Engineer: The target is an S8 family serine peptidase from Chishuiella sp.

Target sequence: MKKIFILSAIIFGLFSCSTNKKTKEKQLTENKDLNYVKNSLIINYDPEIGNEELLKQIEKYGAKIDYKYENFNSVAITIPENKKLEDAEKFFKNVKGVSLISKNYIMKLD

Starting minibinder: SEPDDFLKVSPNQFEKLKKKLEPLFIKNNFIPHFYVKKNKLKITFGKMEDSPSPKEISKKVKKIIKKVLKEDQ

Predicted starting complex, target first:
């Protein structure tokens, strides 16, 4: 498991096994120009752990399950209107089995 | 504003597009959603680990769309 060292030099001692630096750089460059659905998340989970806890936490959070992607170990959800997407990202990132959280990006078709 | 990325399609065009585009997204580690309402198509997607740049798939998506729309003119 890789750790991100780019948060700061002062924290690098705390992160000695940094997170995935590759993912951080992708966010900074690619996601600037992408629109996304403001109240939706796509949550990826580790198939070895499964999604049982994730599904319980989605219901507890008050989110709606829009789709379960059996073949890709992912769940698409809609966040309640009274909650911020960023808060939901932080919440679900800490749920057992969750490996990656993605925004629901909009593809330009014209 | 919100619906700025809808594309006008017939039901037949939608089925052809979904059949061609869904595997393209999946092969490139994207999880696509296809929405159609009143003959308007919107596509959204999520990333998986190690997903490539969406710009490459965007070009291929537009090429496939153009081909399908031309076929059913």

All structures and changes in binding here are computed predictions, not measurements.

Binder loop residue L7 packs against target L109. Is L7→I expected to keep, gain or lose binding?

Analyst: Likely to gain, so it is carried forward. I7 still meets L109, and the binder's second helix adds contacts with target Y105, M107 and L109. The branched side chain may seat the binder better.

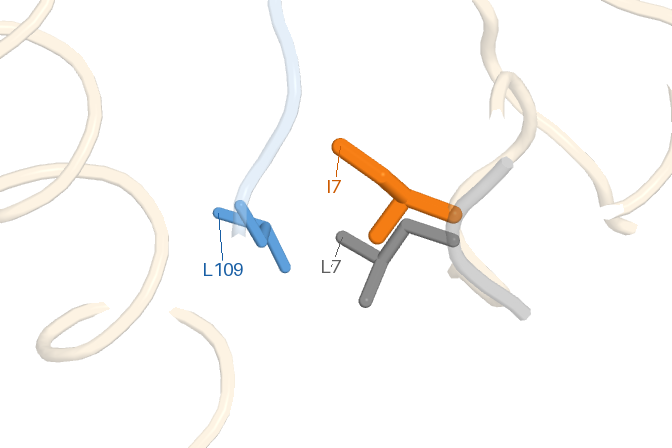
L7→I beside target L109, with the old side chain gray, the new one orange and target residues blue. Dashes in these pictures mark polar contacts in a single prediction; the description keeps to bonds found in a majority of the models.

Engineer: I43, in the binder's second strand, packs on target M107 and pairs with its backbone. Your verdict on I43→F: tighter, looser or the same?

Analyst: Much looser, as predicted. The backbone bond survives, but the ring moves to target L109 and the binder shifts. Phenylalanine is probably too bulky here.

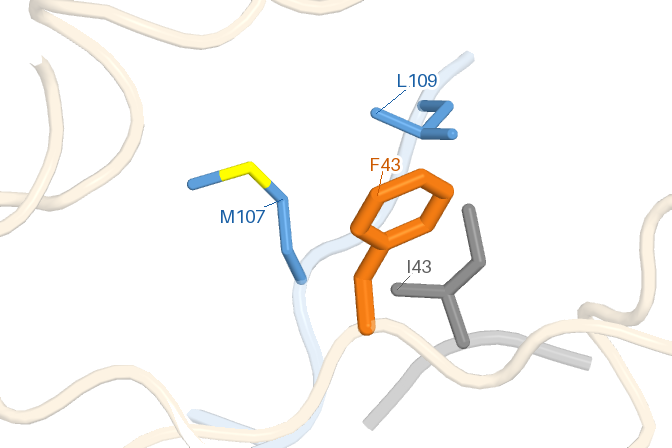
I43→F with target M107 and L109.

Engineer: Binder I7 now rests on target L109. Would I7→V leave binding unaffected?

Analyst: No, predicted binding drops. Valine, one carbon shorter, only grazes L109, so reach seems to matter.

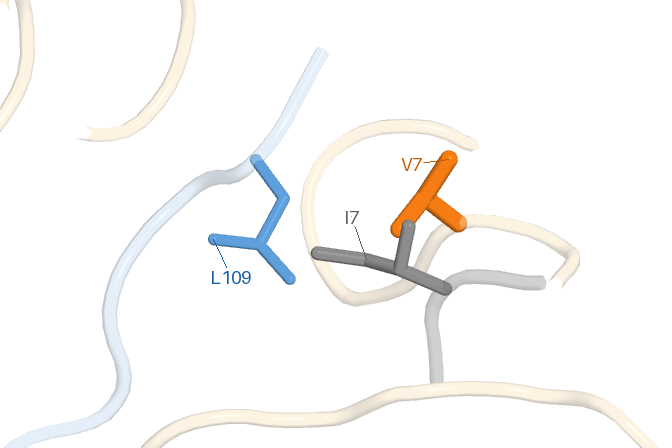
I7→V with target L109.

Engineer: P54, in the binder's second helix, touches target N31, L34 and Y105. What is expected of P54→I?

Analyst: It likely keeps about the same binding, and P54 stays. Isoleucine packs on target M107 in a shifted pose, perhaps trading one contact patch for another.

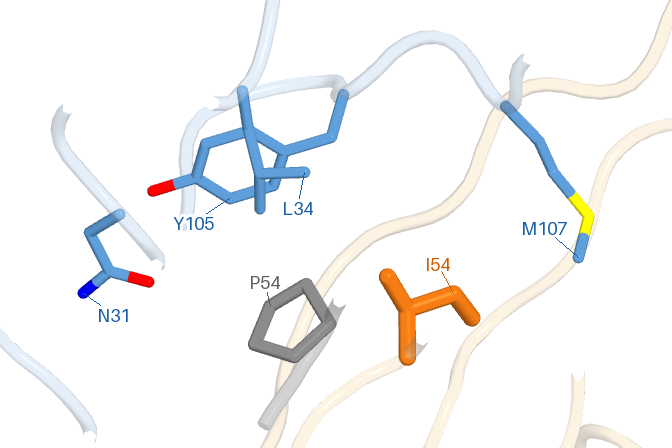
P54→I with target N31, L34, Y105 and M107.

Engineer: Binder loop residue P52 has no lasting target contact. Is P52→S tighter, looser or the same?

Analyst: About the same in the prediction, and it is not adopted. The pose moves, but serine also stays clear of the target, which may explain the tolerance.

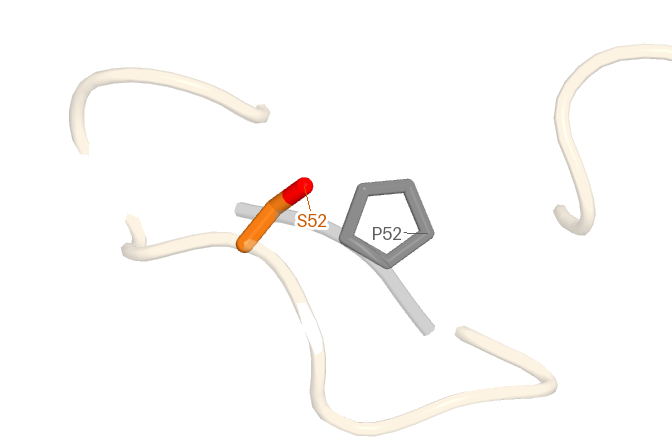
P52→S, with the old binder overlaid on the new pose and no target residue close enough to draw.

Engineer: F45, in the binder's second strand, packs on target Y105 and M107, and its backbone bonds to N104 and Y105. Is binding indifferent to F45→S?

Analyst: No, it is predicted to fall. Serine retains only the backbone bond to Y105, and is presumably too small and polar to replace the ring.

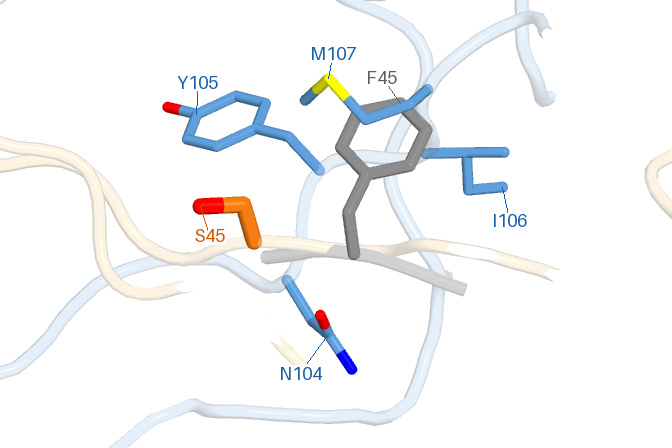
F45→S with target N104, Y105, I106 and M107.

Engineer: Binder loop residue D4 has no steady partner on the target. Should D4→Q keep, gain or lose binding?

Analyst: Likely to lose it. Glutamine finds no partner either, and the binder shifts, taking its I31 off target Y69 and F72. Local contacts don't explain why.

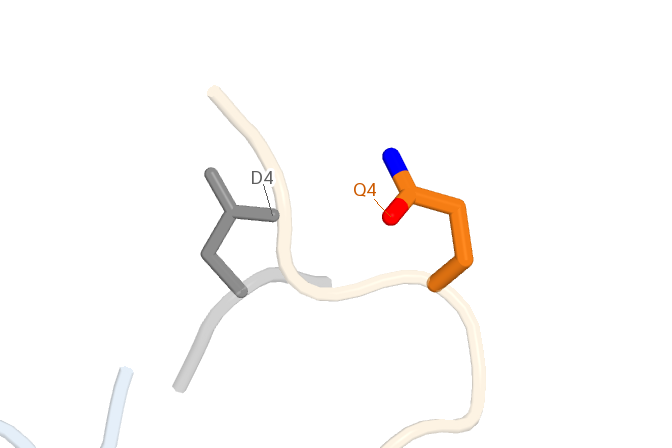
D4→Q, with the old binder overlaid on the new pose and no target residue close enough to draw.

Engineer: And your verdict on D4→E, at that same unengaged position?

Analyst: Predicted looser. Glutamate merely brushes target K108 and D110. Since preserving the charge isn't enough, aspartate's shorter length may suit this loop.

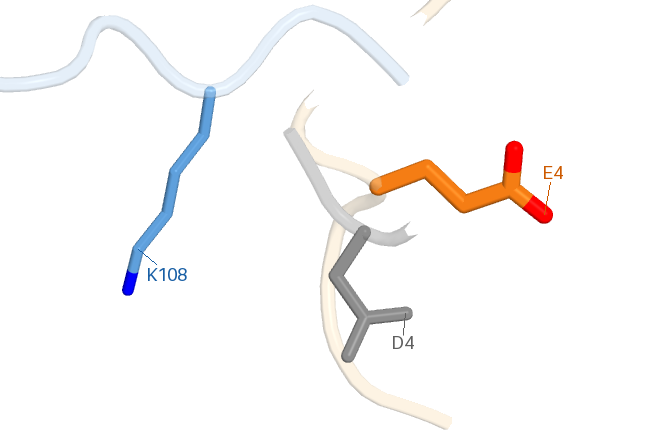
D4→E with target K108.

Engineer: Back to the binder's F45 ring, against target Y105 and M107. Would F45→E leave binding unchanged?

Analyst: No, computed binding drops sharply. Glutamate keeps the Y105 backbone bond and touches M107, but no longer packs on Y105. A charge is probably costly on this hydrophobic patch.

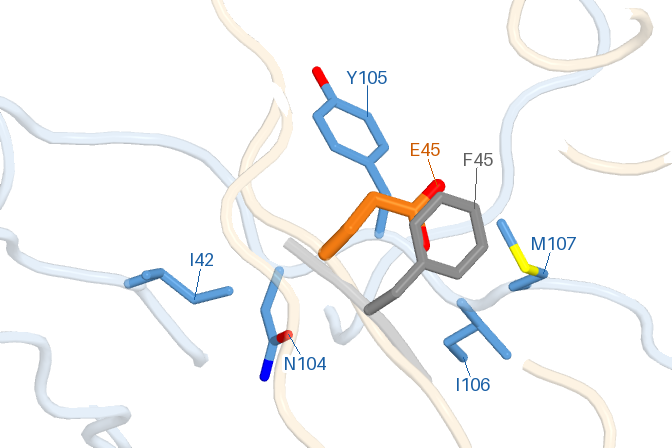
F45→E with target I42, N104, Y105, I106 and M107.

Engineer: What is expected if binder I43, lying on target M107, undergoes I43→L?

Analyst: A likely loss. Like phenylalanine, leucine keeps the backbone bond but swaps its packing to target L109 as the pose shifts. Isoleucine's branching near the backbone, which suits strands, may matter as well as size.

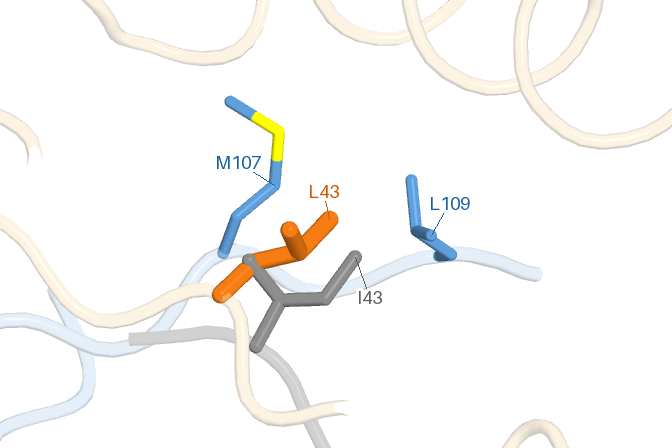
I43→L with target M107 and L109.

Engineer: F45→N also replaces the binder's ring on target Y105 and M107. Tighter, looser or the same?

Analyst: Far looser by prediction, with no reliable bound arrangement. All three polar replacements do worse, suggesting that this position needs hydrophobic bulk.

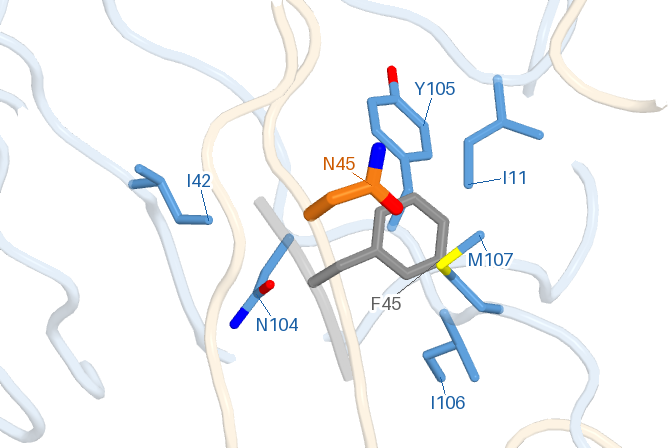
F45→N with target I11, I42, N104, Y105, I106 and M107.

Engineer: I31, in the binder's first strand, packs on target Y69 and F72. Is I31→Y neutral for binding?

Analyst: No, binding is expected to weaken. Tyrosine touches target N44 and F72, leaving Y69, and binder H33 loses its hydrogen bond to Y69. The larger ring seems to displace the strand.

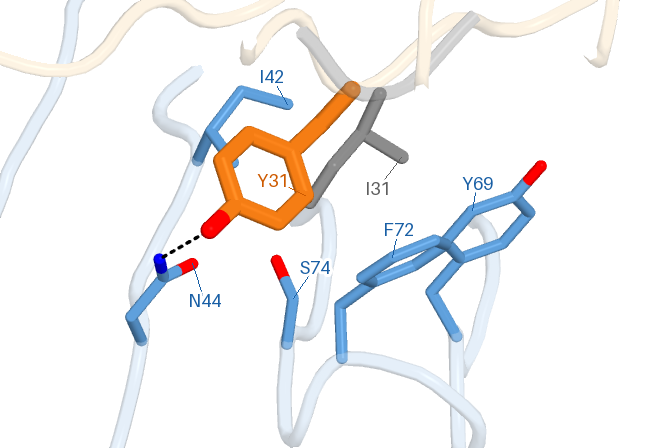
I31→Y with target I42, N44, Y69, F72 and S74.

Engineer: T44, in the binder's second strand, hydrogen-bonds to target N104 and packs on I106. Should T44→D keep, gain or lose binding?

Analyst: It likely loses a great deal, and no dependable pose emerges. Aspartate lacks threonine's hydroxyl and methyl and is a poor strand former, any of which could contribute.

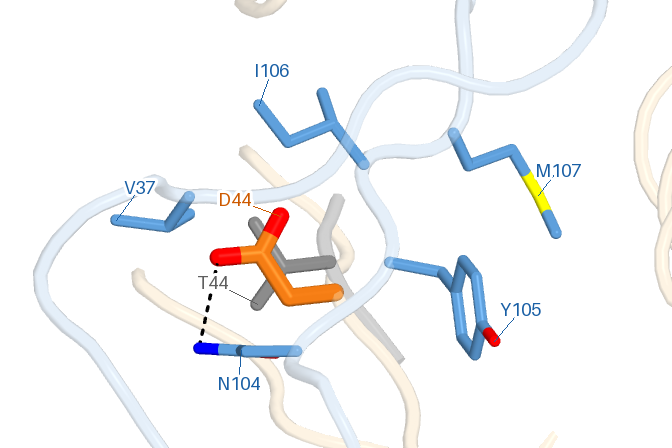
T44→D with target V37, N104, Y105, I106 and M107.

Engineer: I26, in the binder's first helix, leans on target F72. Your verdict on I26→S?

Analyst: Looser in the model. Serine makes no stable target contact, probably leaving F72 less covered.

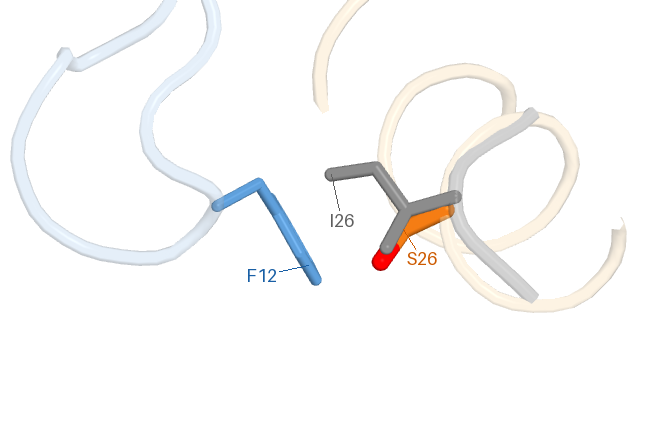
I26→S near target F12, with the old binder overlaid on the new pose.

Engineer: K62, in the binder's second helix, packs on target M107 and L109 and hydrogen-bonds to the K108 backbone. Would K62→N leave binding unaffected?

Analyst: No, predicted binding rises, and this variant becomes the best design so far. Asparagine keeps those contacts and adds packing and a backbone bond with target D110. In the shifted pose, binder K66 forms a salt bridge with D110. The compact amide may fit the target's tail more closely.

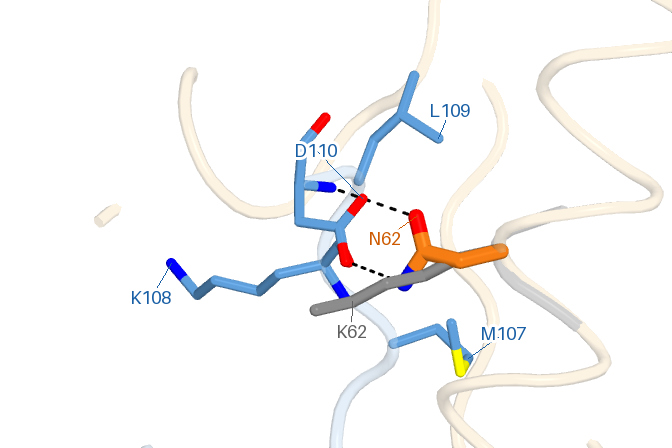
K62→N with target M107, K108, L109 and D110, the old binder overlaid on the new pose.

Engineer: Binder loop residue D5 packs on target I106 and forms a salt bridge with K108. What is expected of D5→N?

Analyst: Binding likely weakens. Asparagine still touches I106, but the salt bridge is gone and the pose moves. With the shape so similar, the missing charge is the probable cause.

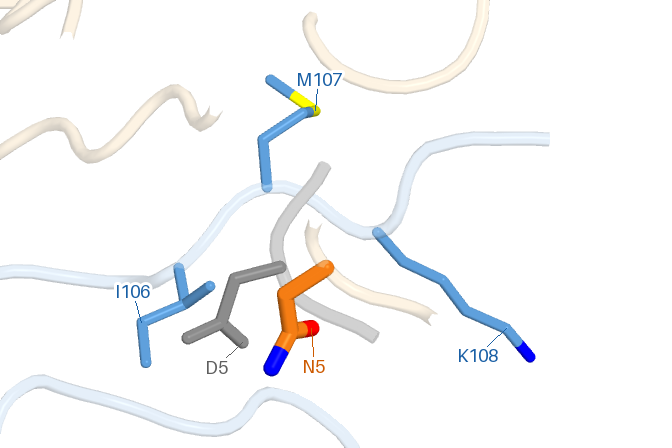
D5→N with target I106, M107 and K108.

Engineer: L69, in the binder's second helix, just skims target L109. Is L69→Y tighter, looser or the same?

Analyst: Predicted about the same, so leucine stays. Tyrosine does pack on L109, but extra contact at this edge apparently adds little.

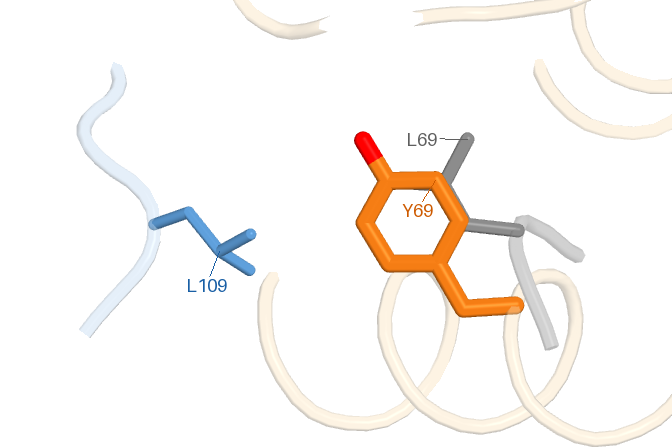
L69→Y with target L109.

Engineer: K47, in the binder's second strand, packs on target Y105, and its backbone bonds to N44 and S102. Does K47→S leave binding as it is?

Analyst: No, computed binding improves, and the mutation joins L7→I and K62→N. Serine keeps both backbone bonds but gives up Y105 as the pose shifts. Other contacts disappear too, so the contacts don't account for the gain.

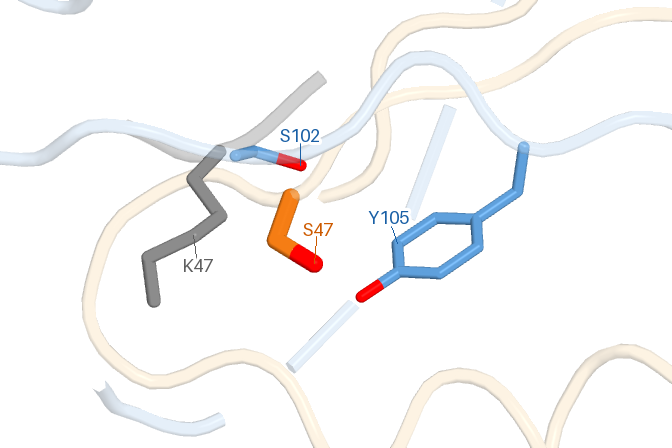
K47→S with target S102 and Y105.

Engineer: F34, in the binder's first strand, has no consistent target contact. Should F34→I keep, gain or lose binding?

Analyst: Likely to lose it. Isoleucine also stays off the target, but neighboring binder H33 loses its contacts with target Y67 and Y69. The ring may help hold that strand in position.

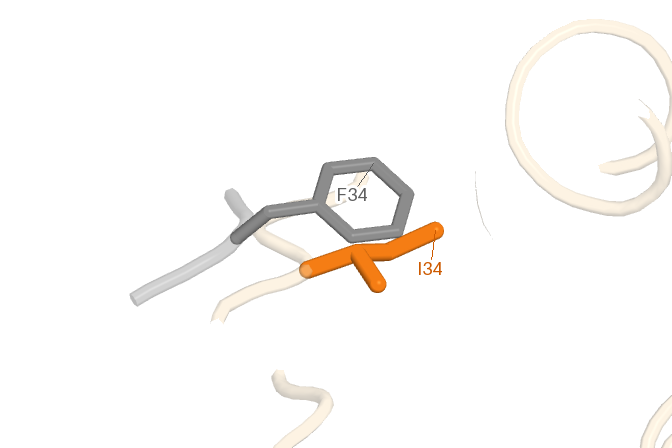
F34→I, with no target residue close enough to draw.

Engineer: Which design is best overall?

Analyst: The one combining L7→I, K62→N and K47→S, predicted to bind far better than the start.

Final sequence: SEPDDFIKVSPNQFEKLKKKLEPLFIKNNFIPHFYVKKNKLKITFGSMEDSPSPKEISKKVNKIIKKVLKEDQ

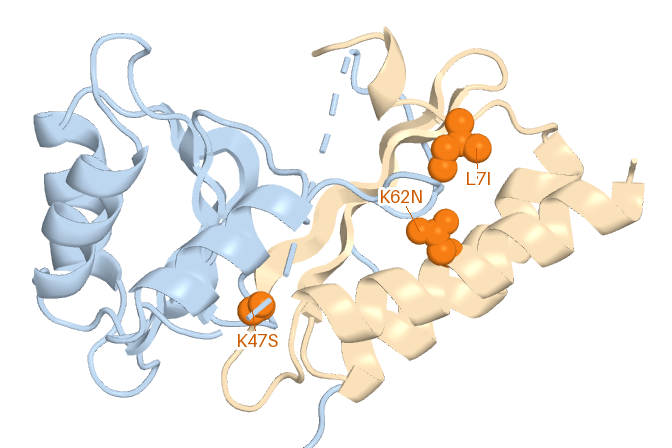
The final complex, with the target pale blue, the binder pale orange and side chains that differ from the start as orange spheres.

Engineer: What does this target want from a binder?

Analyst: The predictions favor a binder strand paired with the backbone of target Y105 and M107. Along it, they prefer isoleucine at 43, threonine at 44 to bond with target N104, phenylalanine at 45, and serine over lysine at 47.

They also favor gripping the target's tail, with binder I7 on L109, a negative charge at binder 5 for K108, and binder N62 bonding to the tail's backbone while K66 pairs with D110. On the target's aromatic patch, they favor binder I26 and I31 against F72, with binder H33 bonded to Y69.

They disfavor polar residues at binder 26 and 45, aspartate at 44, larger rings at 31 and 43, leucine at 43 and valine at 7. Binder 52, 54 and 69 tolerate the mutations tried, but D4 and F34 are best retained, even with little direct contact.